Biochemist: The target is the chemotaxis protein CheW from Erythrobacteraceae, possibly just one domain of it: MAEMVLIVTMAGEKVAVRTTLITTVIQLATVCPVPRAPEHVAGITALRSRGMLVIDCRVSLGENEVAECSVDNHAVVIEMEGHAYALAVDGVHDVSEIISGPAPVQVSLPGNWKNASEGMVELPTGSAMLVDPFRLIAGPVQEVDAA

The starting design is a 94-residue minibinder: SLSIQERVLKFLDKILDWIKKKIEKAKNPEVKERYEKLYEKVKEFRSKVSKKPLTKKEYRDLYNKLTDEEGNLIKILFAKFAKGDPLMQKIFNQ

Predicted structure:
């Protein structure tokens, strides 16, 4: 069966996420910060009258954010262990089929991209990195703590 | 001054047009078949919507039945195409 991905912008990069892992896409409303939450947790937002944690993908990827990301204000909803999480993305673009891959990434990836990447996939529009959304929910992993 | 029915039909036509372009561009027969199955499901939904004006609840009930059968891809597409359209978001993304 042909596998489909959603193309989104995360931390300034266009990436692919498998549609089978995505519950839905939402437009983010107000995100309320949670005191003492892990750094990659931006806060809580509402979906159908229930709270849902919002994940800051920039922090999960270990990127040094400076300023403005896209004003698209959308999130990809991922369900993990019966809980829904909103992965805040900078843009939602297209749905596409995978032509081939994933294949190993040939270069060293900065930040937590190495941990979040499943490799490169070929799409009709060119190559894109396939990202594992569950790794983003878990948050950044320190390279030096791998011992 | 378009009715809700007319706006839903125009929304579905955007999705059908997108799928049609994907079918036309797909070179792999398995991929083409996947898009063709998707097209038929959305077309069937459009047919039900076109028969008579429905309430927002009735549109949502029909949509829920469709997504129960087809899963996440339909939800993703409807959400993507509802971007910037508060009415469609209210009907399909609640």
């Amino acid at each position: 069966m042909a596998e489909m991905v959603l193309i989104v912008t995360m931390a300034g990069e266009k990436v692919a996420v498998r549609t089978t892992l995505i519950t839905t896409v939402i437009q983010l409303a107000t995100v309320c910060p949670v005191p003492r939450a892990p750094e990659h947790v931006a806060g809580i937002t509402a979906l159908r009258s229930r709270g849902m944690l919002v994940i800051d993908c920039r922090v999960s990827l270990g990127e040094n954010e400076v300023a403005e990301c896209s004003v698209d204000n959308h999130a990809v909803v991922i369900e993990m262990e019966g809980h829904a999480y909103a992965l805040a993305v900078d843009g939602v673009h297209d749905v596409s089929e995978i032509i081939s891959g994933p294949a190993p990434v040939q270069v060293s990836l900065p930040g937590n991209w190495k941990n979040a990447s499943e490799g490169m996939v070929e799409l009709p529009t060119g190559s894109a990195m396939l990202v594992d959304p569950f790794r983003l929910i878990a948050g950044p992993v320190q390279e030096v703590d791998a011992a | 001054s378009l009715s809700i029915q007319e706006r839903v039909l125009k929304f579905l036509d955007k999705i059908l047009d997108w799928i049609k372009k994907k079918i036309e561009k797909a070179k792999n027969p398995e991929v083409k078949e996947r898009y063709e199955k998707l097209y038929e499901k959305v077309k069937e939904f459009r047919s039900k919507v076109s028969k008579k004006p429905l309430t927002k609840k009735e549109y949502r009930d029909l949509y829920n039945k469709l997504t129960d059968e087809e899963g996440n891809l339909i939800k993703i597409l409807f959400a993507k195409f509802a971007k910037g359209d508060p009415l469609m978001q209210k009907i399909f993304n609640q």

Where does it sit?

Structural biologist: The structures and binding effects I describe are all predictions from computer-generated interfaces, with nothing measured. From binder helix 1, Trp18 and Lys22 meet target strand residues Asp94 and Val95, with Lys22 forming a salt bridge to Asp94. Helix 2 covers the target's N-terminus and Glu97, to which binder Tyr35 hydrogen-bonds. Helix 4 crosses target Leu6, Thr19, Ile22 and Val25, and the binder's tail reaches target Arg48.

Biochemist: Each step is compared with the reference, the best design so far. What do R34Y and Q94M do?

Structural biologist: They are predicted to be strongly deleterious. In helix 2, Arg34 hydrogen-bonds to the backbone of target Ala2; tyrosine loses that bond and the Met1 contact. In the tail, Met94 lets go of target Arg48. Binder Trp18 and Lys22 also lose their polar bonds, suggesting that the disturbance spreads.

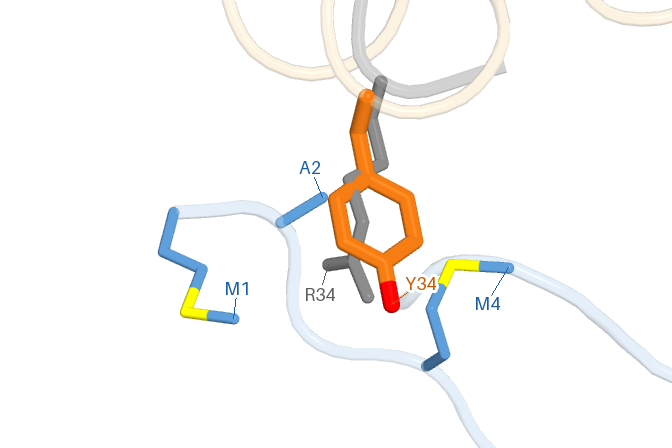
R34Y beside target Met1, Ala2 and Met4, with the old side chain gray, the new one orange and target residues blue. Dashes in these pictures mark polar contacts in a single prediction; the text counts only contacts that most of the models share.

Biochemist: And L73M with K80H, both in helix 4?

Structural biologist: The prediction is strongly deleterious, with no reliable placement of the binder. Leu73 grazes target Met4, Thr19 and Val95, while Lys80 rests against target Asp94. Histidine's shorter reach and weaker charge may suit that acid poorly, but either mutation could be responsible.

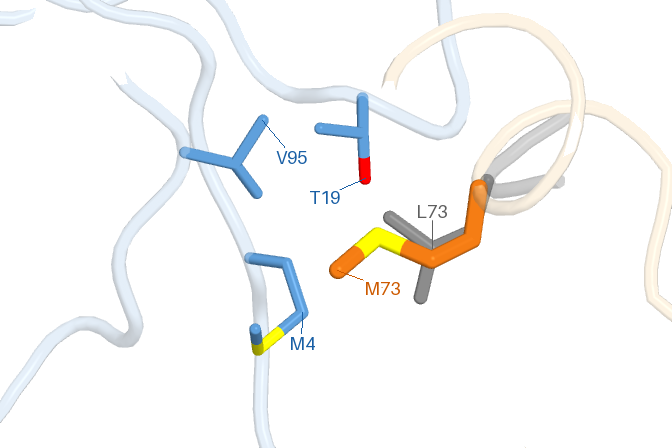
L73M with target Met4, Thr19 and Val95.

Biochemist: What about E30F and I76K?

Structural biologist: These too are predicted to be highly deleterious, leaving the binding mode uncertain. Phenylalanine cannot make the side-chain hydrogen bond from Glu30, in helix 2, to the target Met1 backbone. Ile76, in helix 4, nestles against target Leu6, Thr19 and Ile22, a largely nonpolar patch where burying lysine's charge would probably be costly.

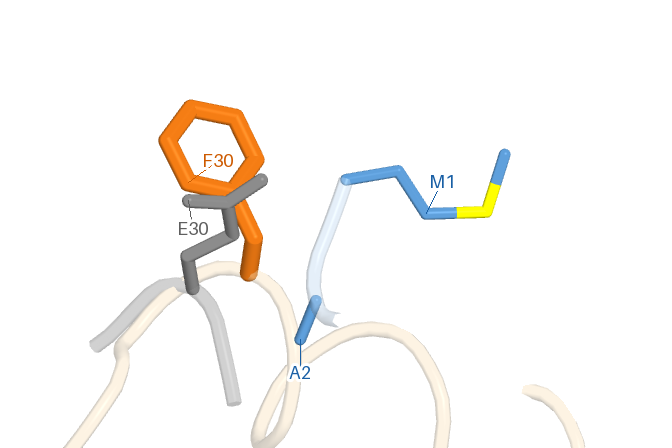
E30F, laid onto the reference pose, with target Met1 and Ala2.

Biochemist: Suppose helix 2 takes E30R and R34W.

Structural biologist: That is predicted to be strongly deleterious, and no dependable complex emerges. Both original residues hydrogen-bond to the target's N-terminal backbone. Tryptophan, like tyrosine earlier, may fit poorly there, though the charge reversal at 30 could matter as much.

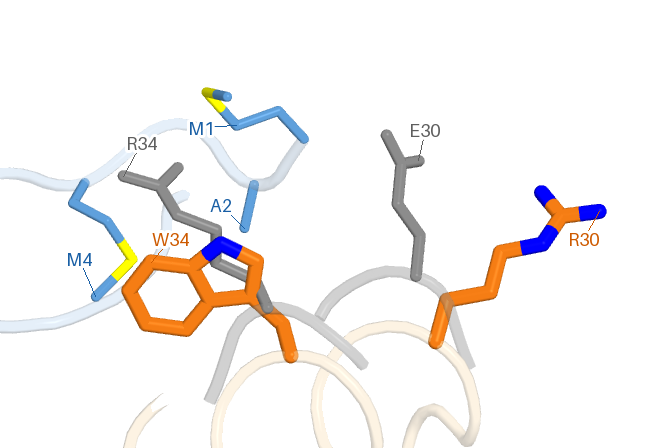
R34W and E30R with target Met1, Ala2 and Met4.

Biochemist: How do K75N and Q94W fare?

Structural biologist: They are predicted to be neutral. In helix 4, Asn75 turns lysine's glancing contact into a hydrogen bond to the target Thr23 backbone and packing against Thr24. Trp94 leans on target Arg48, replacing a backbone hydrogen bond. The added contacts bring no net gain, so the starting design remains the reference.

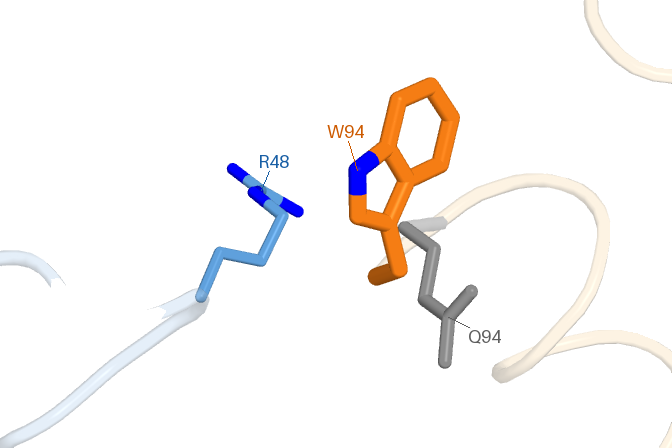
Q94W with target Arg48.

Biochemist: What happens with I76V and N93S?

Structural biologist: The pair is predicted to be beneficial and becomes the reference. Val76, one carbon smaller, keeps isoleucine's contacts with target Leu6, Thr19 and Ile22. Ser93, in the tail, only skims the target, as asparagine does. Binder Leu73 now settles against target Met4, so smaller side chains may let helix 4 seat better.

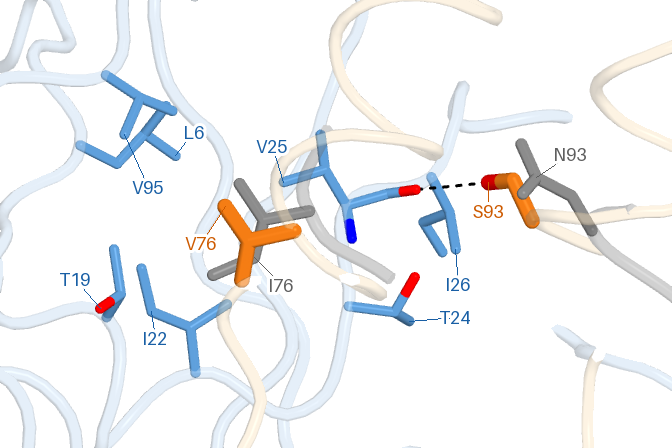
I76V and N93S with target Leu6, Thr19, Ile22, Thr24, Val25, Ile26 and Val95.

Biochemist: On that background, R60W, K83Y and F92Q?

Structural biologist: Together they are predicted to be severely deleterious. Trp60 in helix 3 and Gln92 in helix 5 both gain contact with target Arg48. In helix 4, Tyr83 still lies against target His74 but loses lysine's hydrogen bond to the Val92 backbone. That loss may contribute, though the contacts hardly explain so large a drop.

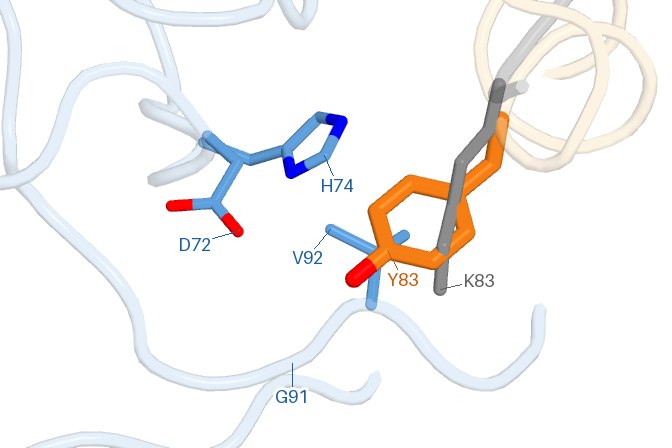
K83Y with target Asp72, His74, Gly91 and Val92.

Biochemist: What of V31A, R34T and A79S?

Structural biologist: Predicted to be beneficial, these three enter the reference. In helix 2, Ala31 still touches target Glu97, and Thr34 preserves arginine's Met1 contact and Ala2 backbone bond with a much shorter side chain. In helix 4, Ser79 keeps alanine's contact with target Val25 and adds hydrogen bonds to Thr24 and the Val25 backbone. A small hydroxyl plausibly suits that strand, though its share of the gain is unknown. Meanwhile, binder Lys80 shifts from target Asp94 to Leu6.

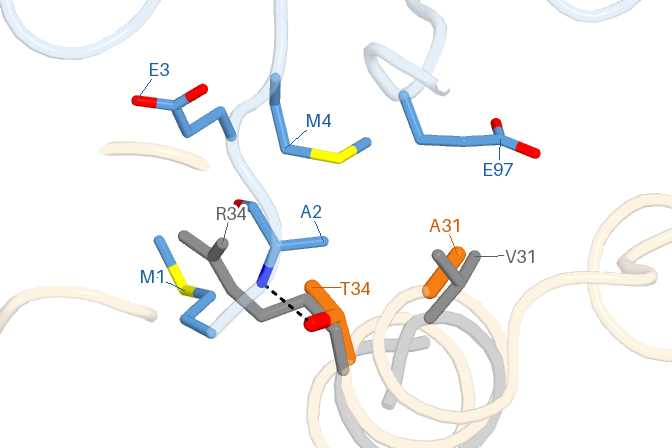
R34T and V31A with target Met1, Ala2, Glu3, Met4 and Glu97.

Biochemist: Then E30K, Y35F and V76F?

Structural biologist: A strongly deleterious effect is predicted, without a trustworthy binding geometry. Lys30 reverses the charge beside target Met1 and Ala2. Phe35 lacks the hydroxyl that bonds to target Glu97, and Phe76 may overfill valine's place against target Thr19 and Ile22. Any of these could be the cause.

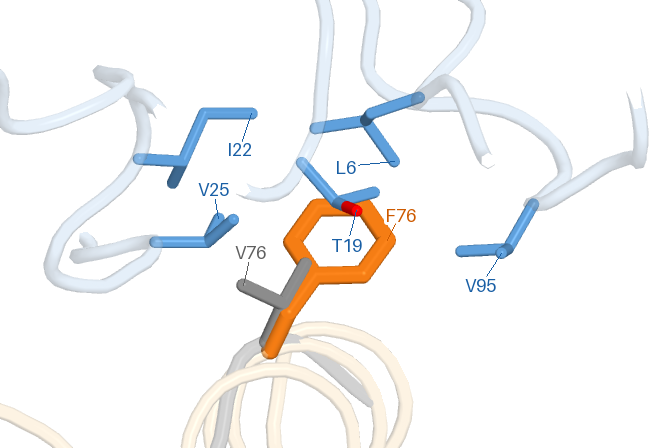
V76F, laid onto the reference pose, with target Leu6, Thr19, Ile22, Val25 and Val95.

Biochemist: How about K80L and G84D?

Structural biologist: They are predicted to be beneficial and are carried forward. Lys80 lies against target Leu6, Val92 and Val95; leucine rests against Asp94 instead. In the loop after helix 4, Asp84 hydrogen-bonds to target His74, which glycine has no side chain to do. Binder Lys83 gains a backbone bond to that histidine, and Ser93 one to target Arg48. These gains seem to outweigh losses that include the bond from Ser79 to target Thr24.

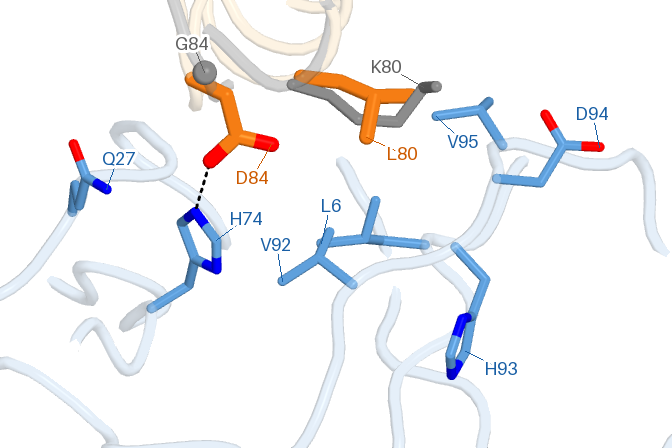
K80L and G84D with target Leu6, Gln27, His74, Val92, His93, Asp94 and Val95.

Biochemist: What do R60Q and V76S give?

Structural biologist: They are predicted to be markedly deleterious. Gln60 removes a positive charge near target Arg48, which might be expected to help. But Ser76 only brushes target Thr19 and Ile22, losing valine's packing against the latter, and binder Ser93 loses its Arg48 bond. I infer that position 76 needs some nonpolar bulk.

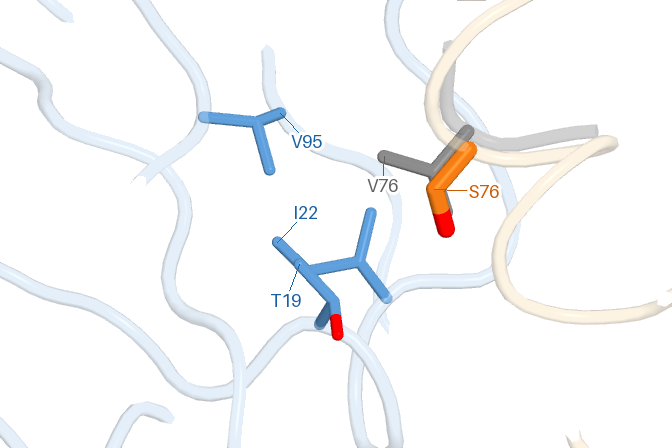
V76S with target Thr19, Ile22 and Val95.

Biochemist: And E30S, K56R and Q94E?

Structural biologist: This combination is predicted to be neutral, so the reference stays. Ser30 has a lighter hold than glutamate on target Met1 and Ala2, and position 56, in helix 3, remains clear of the target. Glu94 moves up against the oppositely charged target Arg48, perhaps offsetting the loss of binder Ser93's bond to it.

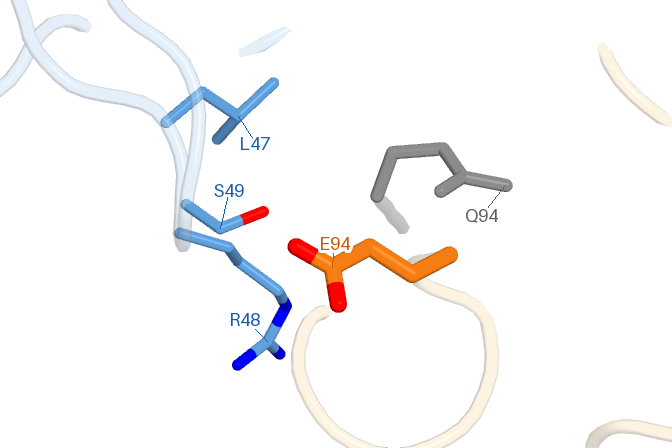
Q94E with target Leu47, Arg48 and Ser49.

Biochemist: What is the effect of S79L and D84E?

Structural biologist: It is predicted to be strongly deleterious. Leu79 still touches target Thr24 and Val25 but has no hydroxyl for the Val25 backbone. Glu84 keeps aspartate's charge yet disengages from target His74, and binder Lys83 loses its bond there too. Precise hydrogen-bond geometry appears to matter more than size or charge.

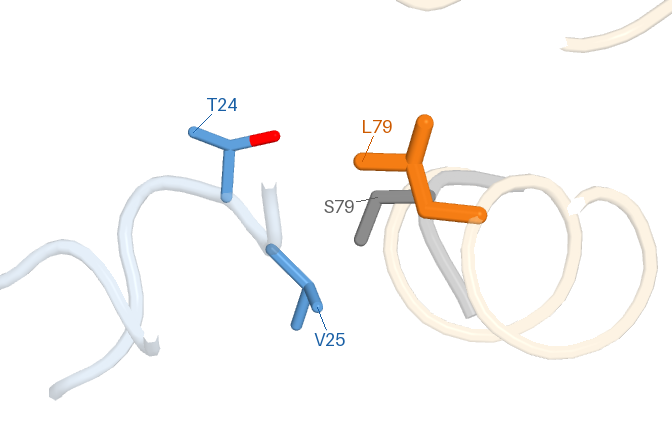
S79L with target Thr24 and Val25.

Biochemist: How about E69G with Q94N?

Structural biologist: Here the prediction is neutral, and neither is kept. Gly69, in helix 4, gives up glutamate's contact with target Met1, which binder Lys37 picks up. Asn94, like glutamine, only grazes target Leu47 and Arg48. Both positions look peripheral.

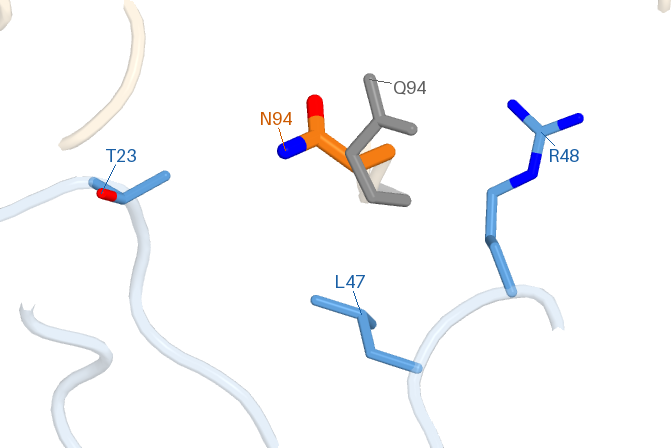
Q94N with target Thr23, Leu47 and Arg48.

Biochemist: What follows from E30D, L77W and K83H?

Structural biologist: The trio is predicted to be highly deleterious. The shorter Asp30 loses target Met1. Trp77, in helix 4, keeps leucine's contact with target Val95, but binder Trp18 loses its own, possibly through crowding. His83 hydrogen-bonds to target His74 while binder Asp84 stops doing so, which looks more like displacement than gain.

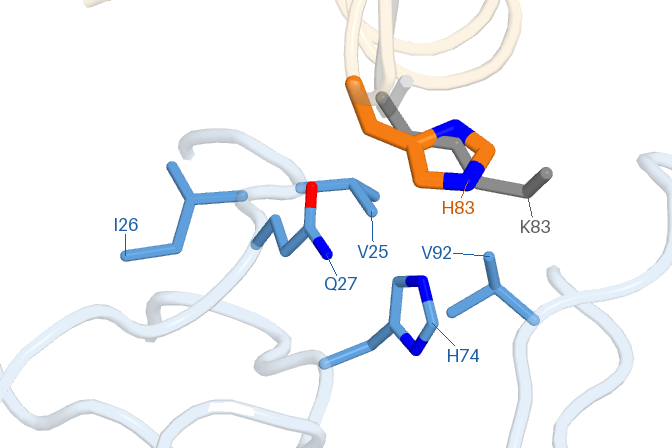
K83H with target Val25, Ile26, Gln27, His74 and Val92.

Biochemist: And the loop mutations A26S and S93A?

Structural biologist: They are predicted to be neutral, leaving the reference unchanged. Position 26 makes only faint contact with target Glu97 either way. Ala93 retains the bond to target Arg48, which uses the binder's backbone and needs no hydroxyl.

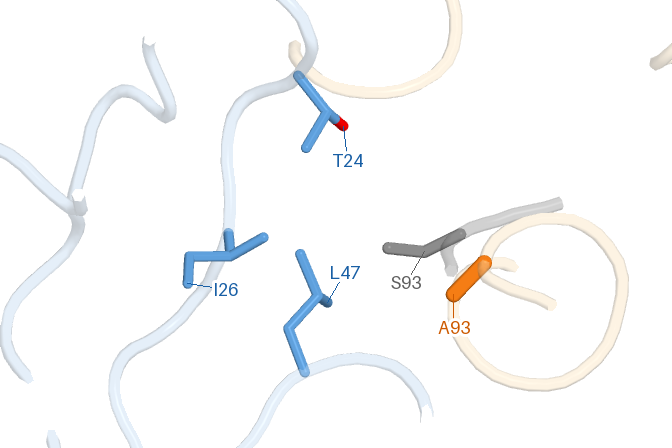
S93A with target Thr24, Ile26 and Leu47.

Biochemist: What about K22S and L80V?

Structural biologist: Their predicted effect is strongly deleterious. Ser22 loses lysine's salt bridge to target Asp94 and its bond to the Val95 backbone, while Val80 touches target Leu6 and Val92 in place of Asp94. Binder Trp18 and Tyr35 lose their hydrogen bonds too. New backbone bonds to target Glu97 apparently cannot replace this network.

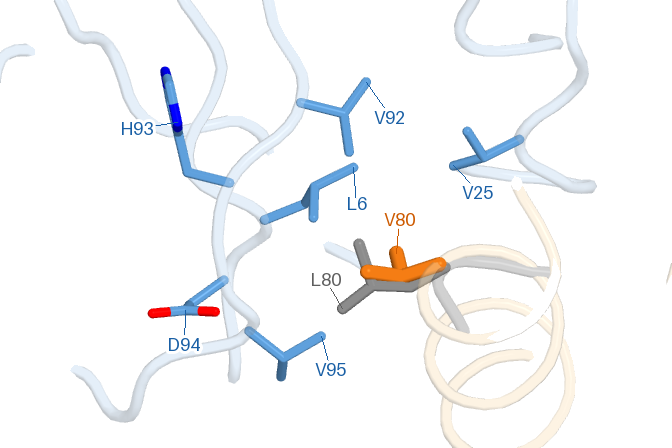
L80V with target Leu6, Val25, Val92, His93, Asp94 and Val95.

Biochemist: Which design comes out best overall?

Structural biologist: The one carrying V31A, R34T, I76V, A79S, K80L, G84D and N93S. It is predicted to bind far better than the start, with a confidently modelled interface: SLSIQERVLKFLDKILDWIKKKIEKAKNPEAKETYEKLYEKVKEFRSKVSKKPLTKKEYRDLYNKLTDEEGNLIKVLFSLFAKDDPLMQKIFSQ

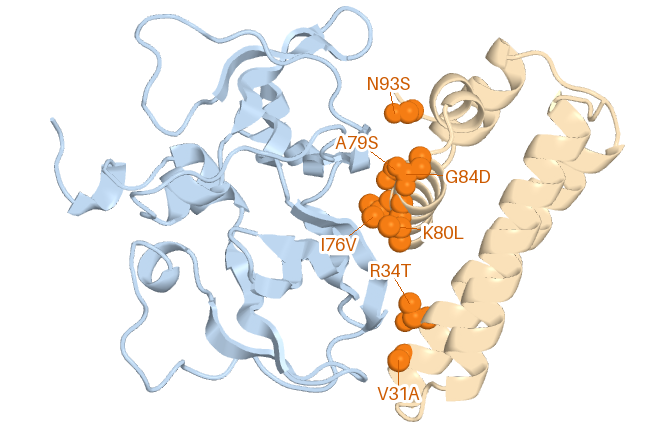
The final complex, with the target pale blue, the binder pale orange and side chains that differ from the start as orange spheres.

Biochemist: So what does this target want from a binder?

Structural biologist: The mutations come in groups, so individual roles are inferred. The predictions favor Trp18 and a long, positive Lys22 against target Asp94 and Val95, with Tyr35's hydroxyl reaching target Glu97. They favor compact residues at 31 and 34, the latter able to bond to the target's N-terminal backbone. Along helix 4, they favor leucines at 73, 77 and 80, a modest nonpolar residue at 76 against target Ile22, and serine at 79 for the target Val25 backbone. Lys83 and a short Asp84 hold target His74.

Binder positions 26, 56, 69, 93 and 94 look tolerant. The predictions disfavor aromatic rings at 34 or 83, tryptophan at 77, large or positive replacements at 30, and anything charged, polar or bulky at 76. They also disfavor trading the hydrogen bonds at 22, 79 and 84 for looser contact.